The target is an Smr domain-containing protein from Oscillospiraceae.

Target sequence: MEVYTVNLEEGMPYVDEALEHLEKSLRRAKSGGCKVVKFIHGYGSSGKGGKIRRAVRLELERKWERGELALVVPGERFSLFDPDTQQMMRRHFFVTRDSDMGRNNLGVTLVMLK

Starting binder sequence: MTEAELKREVARLADRLEASLARNGGRHEQGRMLLSFIRRYGDQISPSMARMVIADARRILRELAQ

This is the structural model for those sequences.
């Protein structure tokens, strides 16, 4: 088992294209039995990159509020000192091997599927 | 460092962390969290995670020494 990584900013997409890619990837992860997905949305040094990050994080938060996701962990909180990350590690210890663990990566967000 | 050397250093730093926290009355939250993580998972962590744990433990020990 490993983290399923999805690059939502690849190809310089419009925001709506990035959100469509997010939806498709979550459906694929669910049908494929993947429990943890890492979305690369970028930090936003370019204007378009900033819009992708904001839209993706808002959509993931909404999904969590609706009960569609078990956890949402922004990359800057993805560390052994974060309670949500600790819960993710307890359920899926393989996330400790992810290259972004403890790196304060503002350009990614990790989610845990139910 | 080899994987065996990393494990030994993690264990050594956990012992130091435990002693330092005991002297400090346990008033360092990240220190308590790191010690708990090491005691629960220390034999299971990858070399990459072990190096991160070592760096965090050394930082926390410096903070506790102030």
């Amino acid at each position: 088992m490993e983290v399923y990584t999805v690059n939502l900013e690849e190809g310089m997409p419009y925001v709506d294209e990035a959100l469509e890619h997010l939806e498709k990837s979550l459906r694929r992860a669910k049908s494929g039995g993947c429990k943890v997905v890492k979305f690369i949305h970028g930090y936003g040094s370019s204007g378009k990159g900033g819009k992708i990050r904001r839209a993706v994080r808002l959509e993931l938060e909404r999904k969590w509020e609706r009960g569609e996701l078990a956890l949402v962990v922004p990359g800057e909180r993805f560390s052994l000192f974060d309670p949500d990350t600790q819960q993710m590690m307890r359920r899926h210890f393989f996330v400790t091997r992810d290259s972004d663990m403890g790196r304060n990566n503002l350009g990614v967000t990790l989610v845990m599927l139910k | 460092m080899t994987e065996a050397e990393l494990k030994r250093e993690v264990a050594r730093l956990a012992d130091r962390l435990e002693a330092s926290l005991a002297r400090n009355g346990g008033r360092h939250e990240q220190g308590r969290m790191l010690l708990s993580f090491i005691r629960r998972y220390g034999d299971q962590i990858s070399p990459s995670m072990a190096r991160m744990v070592i760096a965090d433990a050394r930082r926390i020990l410096r903070e506790l020494a102030q």

Every structure and effect on binding described here is a computed prediction, presumably a reasonable guess, and none was measured.

The first step was F37K, in the binder's second helix, where the phenylalanine rested against target residues L80 and M89. In the F37K variant, predicted recognition of the target was far poorer. No reliable bound arrangement emerged, so there were no new contacts to inspect. A charged lysine was probably a poor substitute for an aromatic ring beside two hydrophobic side chains, and the starting sequence remained the working design.

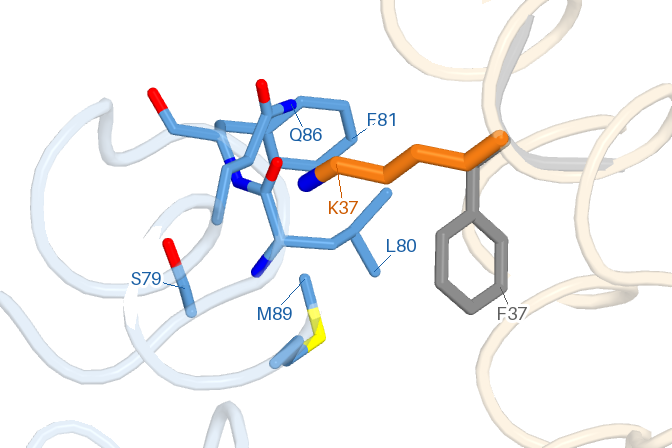
F37K laid onto the earlier design's pose, with the old side chain in gray, the new one in orange, and target residues S79, L80, F81, Q86 and M89 in blue. These views use one predicted model apiece and draw its polar contacts as dashes; only those that persist from model to model count as bonds in the text.

One turn along the same helix, Y41W enlarged a binder ring that leaned on the target's F93. The prediction for Y41W was a setback. Tryptophan kept F93 and reached the target's R90, while binder residues M33 and R40 picked up target D82 and R90, respectively. The added contacts did not explain the decline, though the larger ring may have fitted less comfortably. Tyrosine stayed.

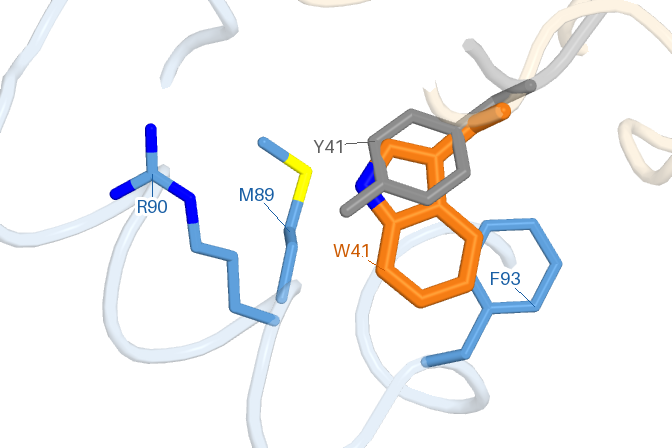
Y41W beside target residues M89, R90 and F93.

In the binder's third helix, I60E put an acid in place of an isoleucine that touched the target's F81. With I60E in place, the binder was predicted to fall far short of the working design. It could not be placed on the target with any certainty and was dropped. A likely reason is that a carboxylate gives up favorable interactions with water when pressed against a nonpolar ring.

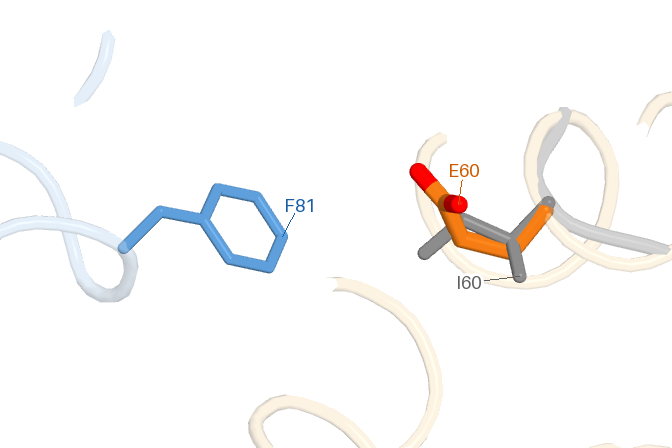
I60E overlaid on the earlier design's pose, near target residue F81.

Q44Y replaced a glutamine at the end of the binder's second helix, where it lay against the target's F93. Modelled recognition of the target was poorer in this variant. The tyrosine still met F93 but found no additional partner, suggesting that a rigid ring suited this spot less well than a flexible chain. The change was set aside.

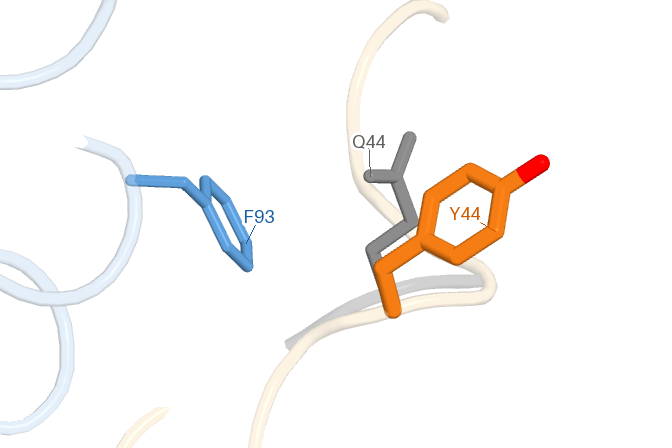
Q44Y next to target residue F93.

Next came M33S, which shortened a second-helix methionine in contact with the target's F81 and Q86. The computed result for M33S was a large setback. The variant had no dependable bound pose and was not kept. Serine is small and polar, and it probably offered too little nonpolar surface to cover its share of F81.

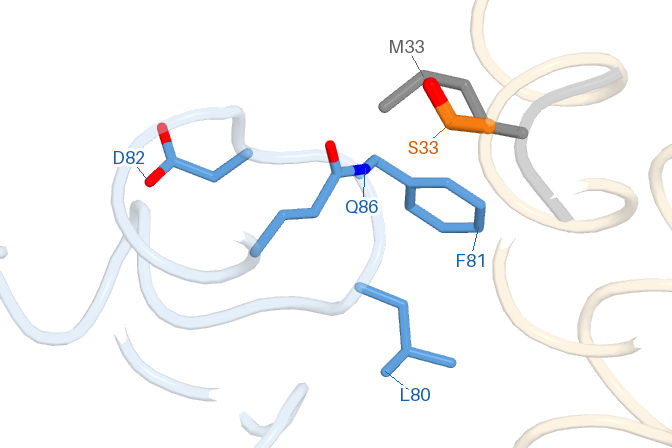
M33S with target residues L80, F81, D82 and Q86.

M52K changed a methionine in the binder's third helix that nestled against the target's M101. Carrying M52K, the binder was predicted to underperform the working design. The lysine formed a hydrogen bond to the backbone of M101, but it also brought its positive charge near the target's R103. Repulsion and the loss of hydrophobic packing plausibly outweighed the new bond, and methionine was retained.

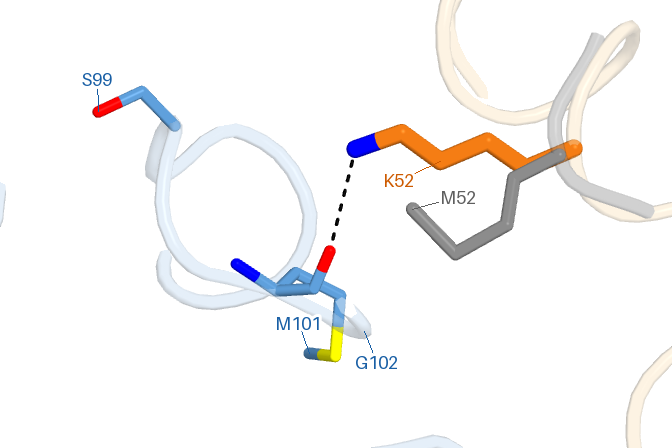
M52K alongside target residues S99, M101 and G102.

A turn farther along the third helix, D56N swapped an aspartate lying against the target's F81 for its neutral amide counterpart. In the D56N variant, predicted recognition of the target was better. Asparagine touched the same ring, so the benefit probably came from removing a charge beside a hydrophobic group while keeping nearly the same shape. D56N became part of the working design.

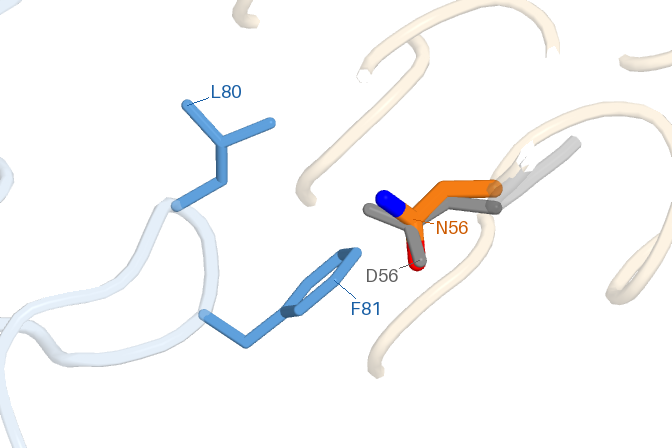
D56N near target residues L80 and F81.

I45V trimmed an isoleucine in the loop between the binder's second and third helices, where it only grazed the target's F93. I45V came out as a roughly neutral change in the prediction. Valine made no consistent contact with the target, which suggested that the original light touch contributed little. The working design kept its isoleucine.

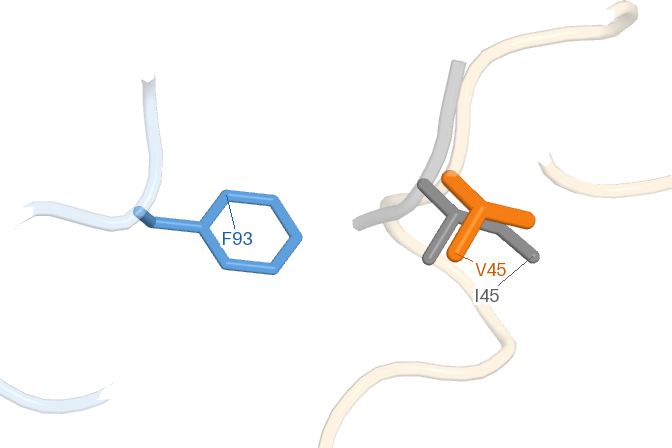
I45V and target residue F93.

L34I rearranged a second-helix leucine that, in the working design, just brushed the target's L80 and F81. With isoleucine there, the modelled binder trailed the working design. The new side chain sat against F81 but did not engage L80. Moving the branch closer to the backbone may have spoiled the fit even though size and hydrophobicity were preserved, and leucine stayed.

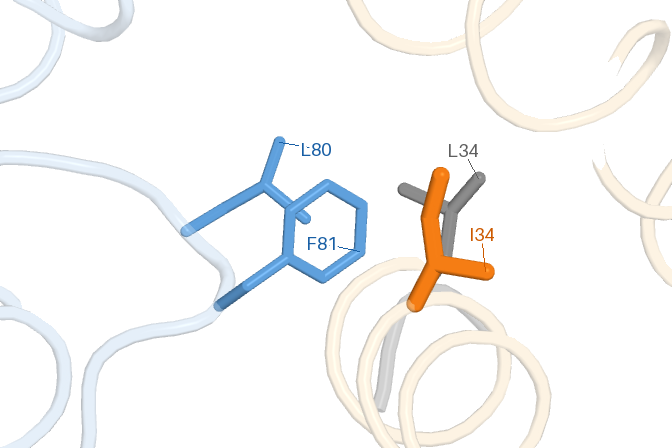
L34I beside target residues L80 and F81.

M52A took the third-helix methionine that met the target's M101 and cut it back to a methyl group. In the M52A variant, computed recognition of the target was much poorer. No convincing complex formed in the prediction, and the change was discarded. Alanine brings no charge, so this result suggested that the methionine's packing mattered in itself, apart from any repulsion that lysine had introduced at the same position.

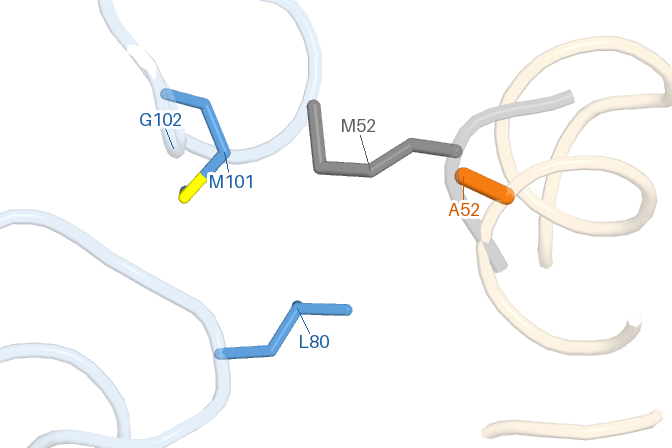
M52A with target residues L80, M101 and G102.

The next step, Q44R, returned to the binder glutamine that rested on the target's F93. The prediction for Q44R was an improvement. Arginine had the same partner, so the contacts alone did not explain the gain. A positive group can interact favorably with the face of an aromatic ring, and arginine's flexible chain and flat charged tip may have settled against F93 better than either glutamine or tyrosine could. Q44R joined D56N in the working design.

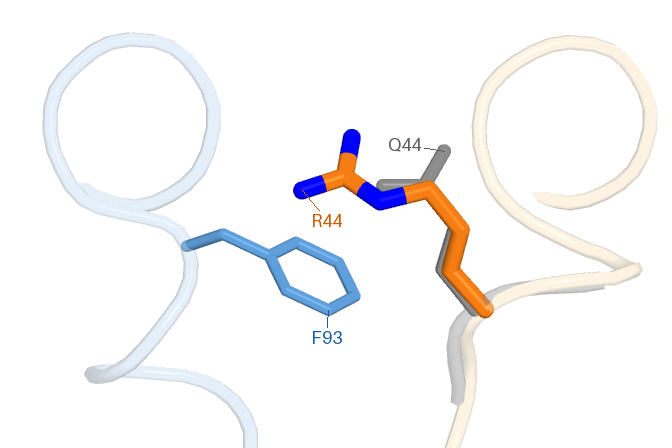
Q44R next to target residue F93.

M33K placed a lysine in the binder's second helix, where the methionine by now lay along target residues F81, D82, P83 and Q86. With M33K in place, the binder was predicted to do far worse than the working design. Lysine still touched F81 and made a hydrogen bond to its backbone, but the other contacts disappeared, and the binder's F37 lost touch with the target's T96. The new bond probably could not repay the cost of holding a charge beside the F81 ring. The working design was left as it was.

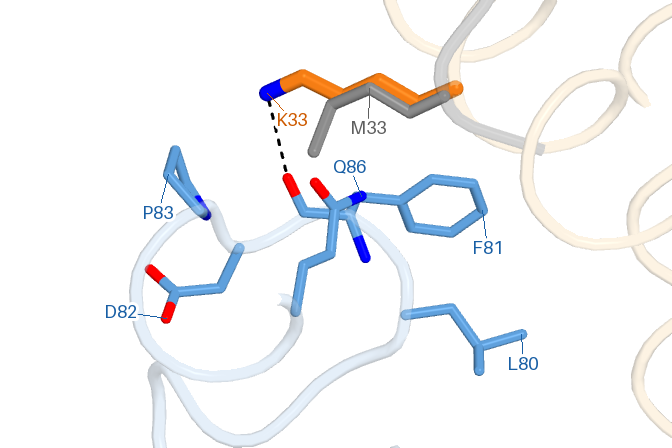
M33K among target residues L80, F81, D82, P83 and Q86.

One turn earlier in that helix, Q30N removed a methylene group from a binder glutamine that bordered the target's F81. Modelled recognition of the target was poorer in the Q30N variant. Asparagine remained in contact with F81, so no lost partner accounted for the result. The shorter chain may have held its amide in a less comfortable position against the ring, and glutamine was kept.

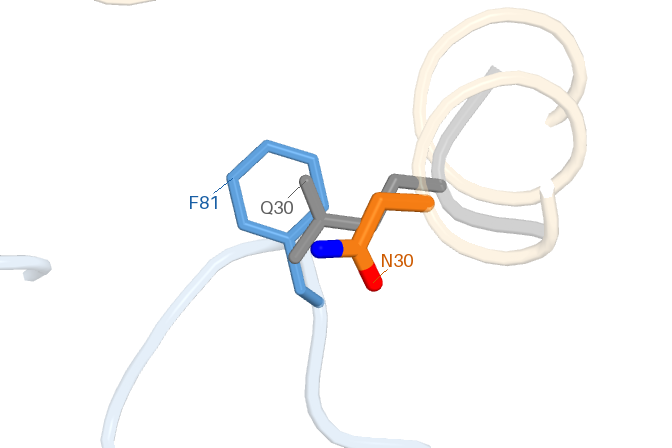
Q30N near target residue F81.

M33V exchanged the binder methionine spanning the target's F81, D82, P83 and Q86 for a short, branched side chain. The computed result for M33V was an improvement. Valine touched only F81, and its neighbors adjusted: the binder's L34 settled against the target's L80, while the binder's F37 gave up target L80 and T96. Set beside serine and lysine at this position, valine suggested that nonpolar surface against F81 mattered more than reaching the residues beyond it. M33V was carried forward with Q44R and D56N.

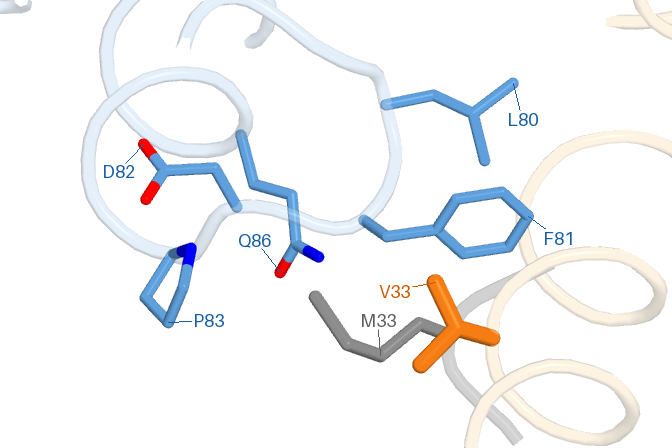
M33V alongside target residues L80, F81, D82, P83 and Q86.

Next door, L34V shortened the binder leucine that now sat against both L80 and F81 of the target. With L34V in place, the modelled binder fell far behind the working design. Valine reached only F81. Although the binder's F37 regained L80, its M49 lost the target's M101 and its I60 lost F81. Both isoleucine and valine branch close to the backbone and both missed L80, so leucine's shape and reach probably helped seat the binder as a whole. Leucine stayed again.

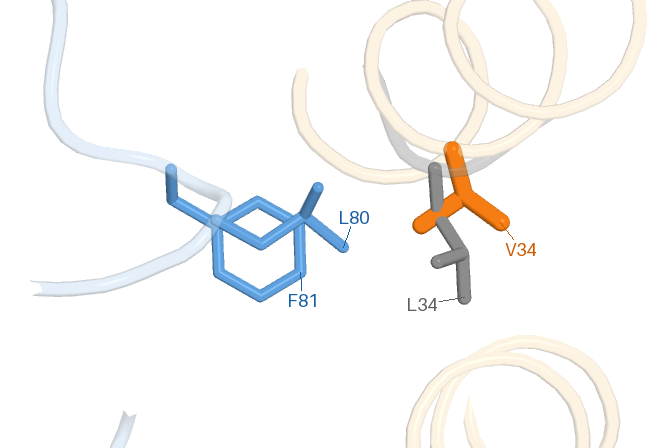
L34V with target residues L80 and F81.

N56F introduced an aromatic ring in the binder's third helix, in place of the asparagine adjoining the target's F81. In the N56F variant, predicted recognition of the target dropped sharply. Phenylalanine met both F81 and the target's L80, and the binder's F37 also picked up L80, but binder residues L34 and I60 parted from L80 and F81, respectively. The bulky ring probably crowded out side chains that already fitted well, and the working design retained asparagine.

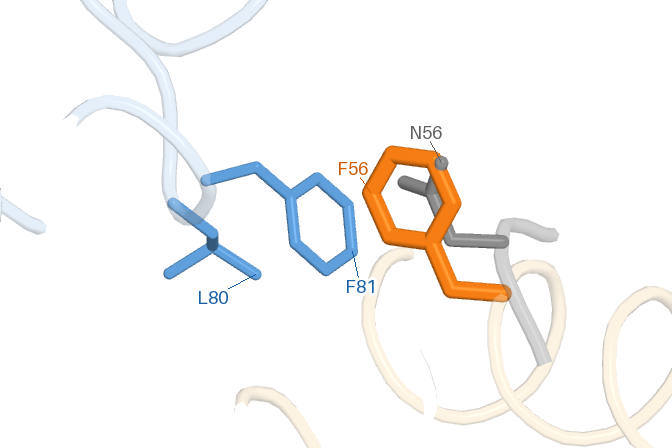
N56F beside target residues L80 and F81.

Y41Q traded the second-helix tyrosine lying on the target's F93 for a flexible amide. Y41Q amounted to a large predicted setback. Its placement on the target was too uncertain for contacts to be read, and the change was not adopted. Losing the packing between the two aromatic rings was the likely cause, which would also fit the milder penalty for tryptophan.

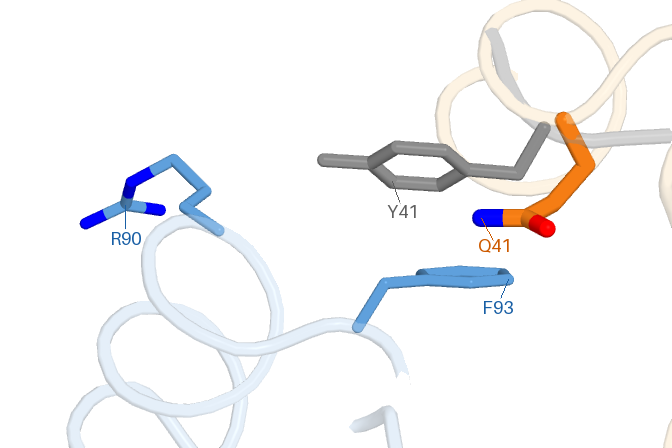
Y41Q superimposed on the earlier design's pose, with target residues R90 and F93.

M52W brought a much larger side chain to the third helix, where the binder's methionine now contacted the target's M101 and G102. Carrying M52W, the binder was predicted to underperform the working design by a wide margin. Tryptophan lay against the target's L80 and F81 instead. The binder's F37 gained L80, but its L34 lost that residue and its M49 lost both L80 and M101. The ring was apparently too large for methionine's place and disturbed the neighboring packing. Methionine stayed, as it had against lysine and alanine.

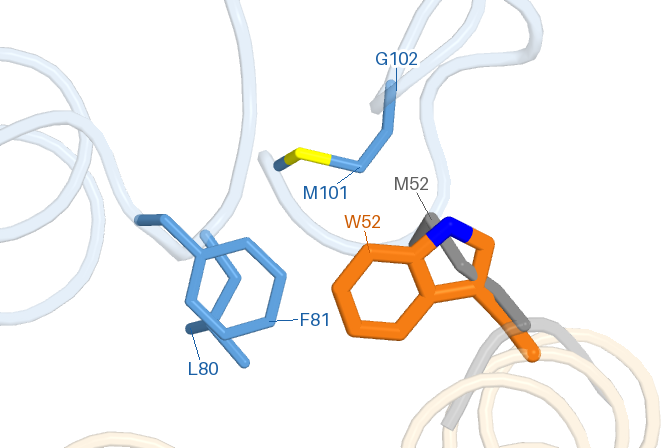
M52W among target residues L80, F81, M101 and G102.

Y41E put a negative charge where the binder's tyrosine met the target's F93. Computed recognition of the target was far poorer in the Y41E variant. As with glutamine, no trustworthy bound structure emerged, and tyrosine was kept. Since the neutral amide had also fared badly, the missing ring was probably enough to explain the loss, whatever the charge added.

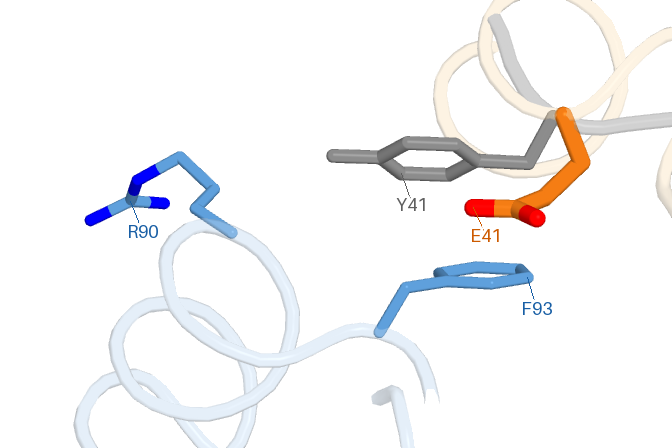
Y41E laid onto the earlier design's pose, near target residues R90 and F93.

The best design overall carried M33V, Q44R and D56N. It was predicted to be a far better binder than the starting sequence, and its interface was modelled with confidence.

Final binder sequence: MTEAELKREVARLADRLEASLARNGGRHEQGRVLLSFIRRYGDRISPSMARMVIANARRILRELAQ

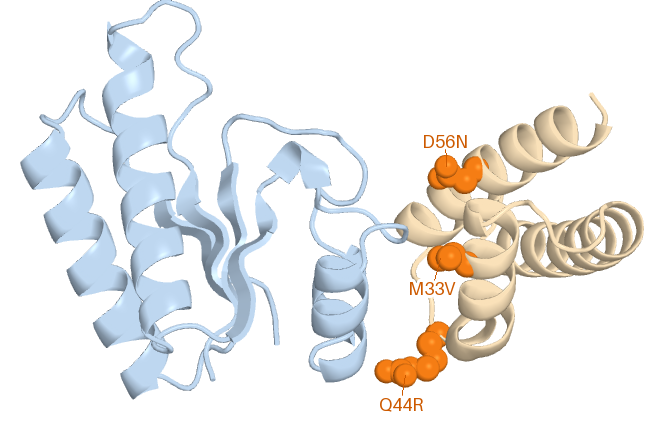
The whole final complex, with the target in pale blue, the binder in pale orange, and the side chains changed by M33V, Q44R and D56N as orange spheres.

Against this target, the predictions favor a binder that surrounds the target's F81 with uncharged side chains of closely matched size. On the binder, that means a compact hydrophobic valine at 33, leucine over isoleucine or valine at 34, and a nonpolar isoleucine at 60. Neutral amides complete the group, with glutamine preferred to the shorter asparagine at 30, and asparagine preferred to either an acid or a large ring at 56.

Elsewhere, they favor aromatic rings at binder positions 37 and 41, with phenylalanine against the target's M89 and tyrosine against its F93. Arginine at binder position 44, also beside F93, was the only introduced charge predicted to help. The target's M101 appears best served by a flexible, medium-sized hydrophobic side chain, methionine at binder position 52, next to the binder's M49, which also touches target L80 and was never varied.

The predictions argue against putting charges on the target's L80, F81 and M101, stripping nonpolar contacts down to serine or alanine, and forcing larger rings into the interface. An extra contact or backbone hydrogen bond was no guarantee of better predicted binding, and the preferred side chains seem to be those that fit both the target and their own neighbors.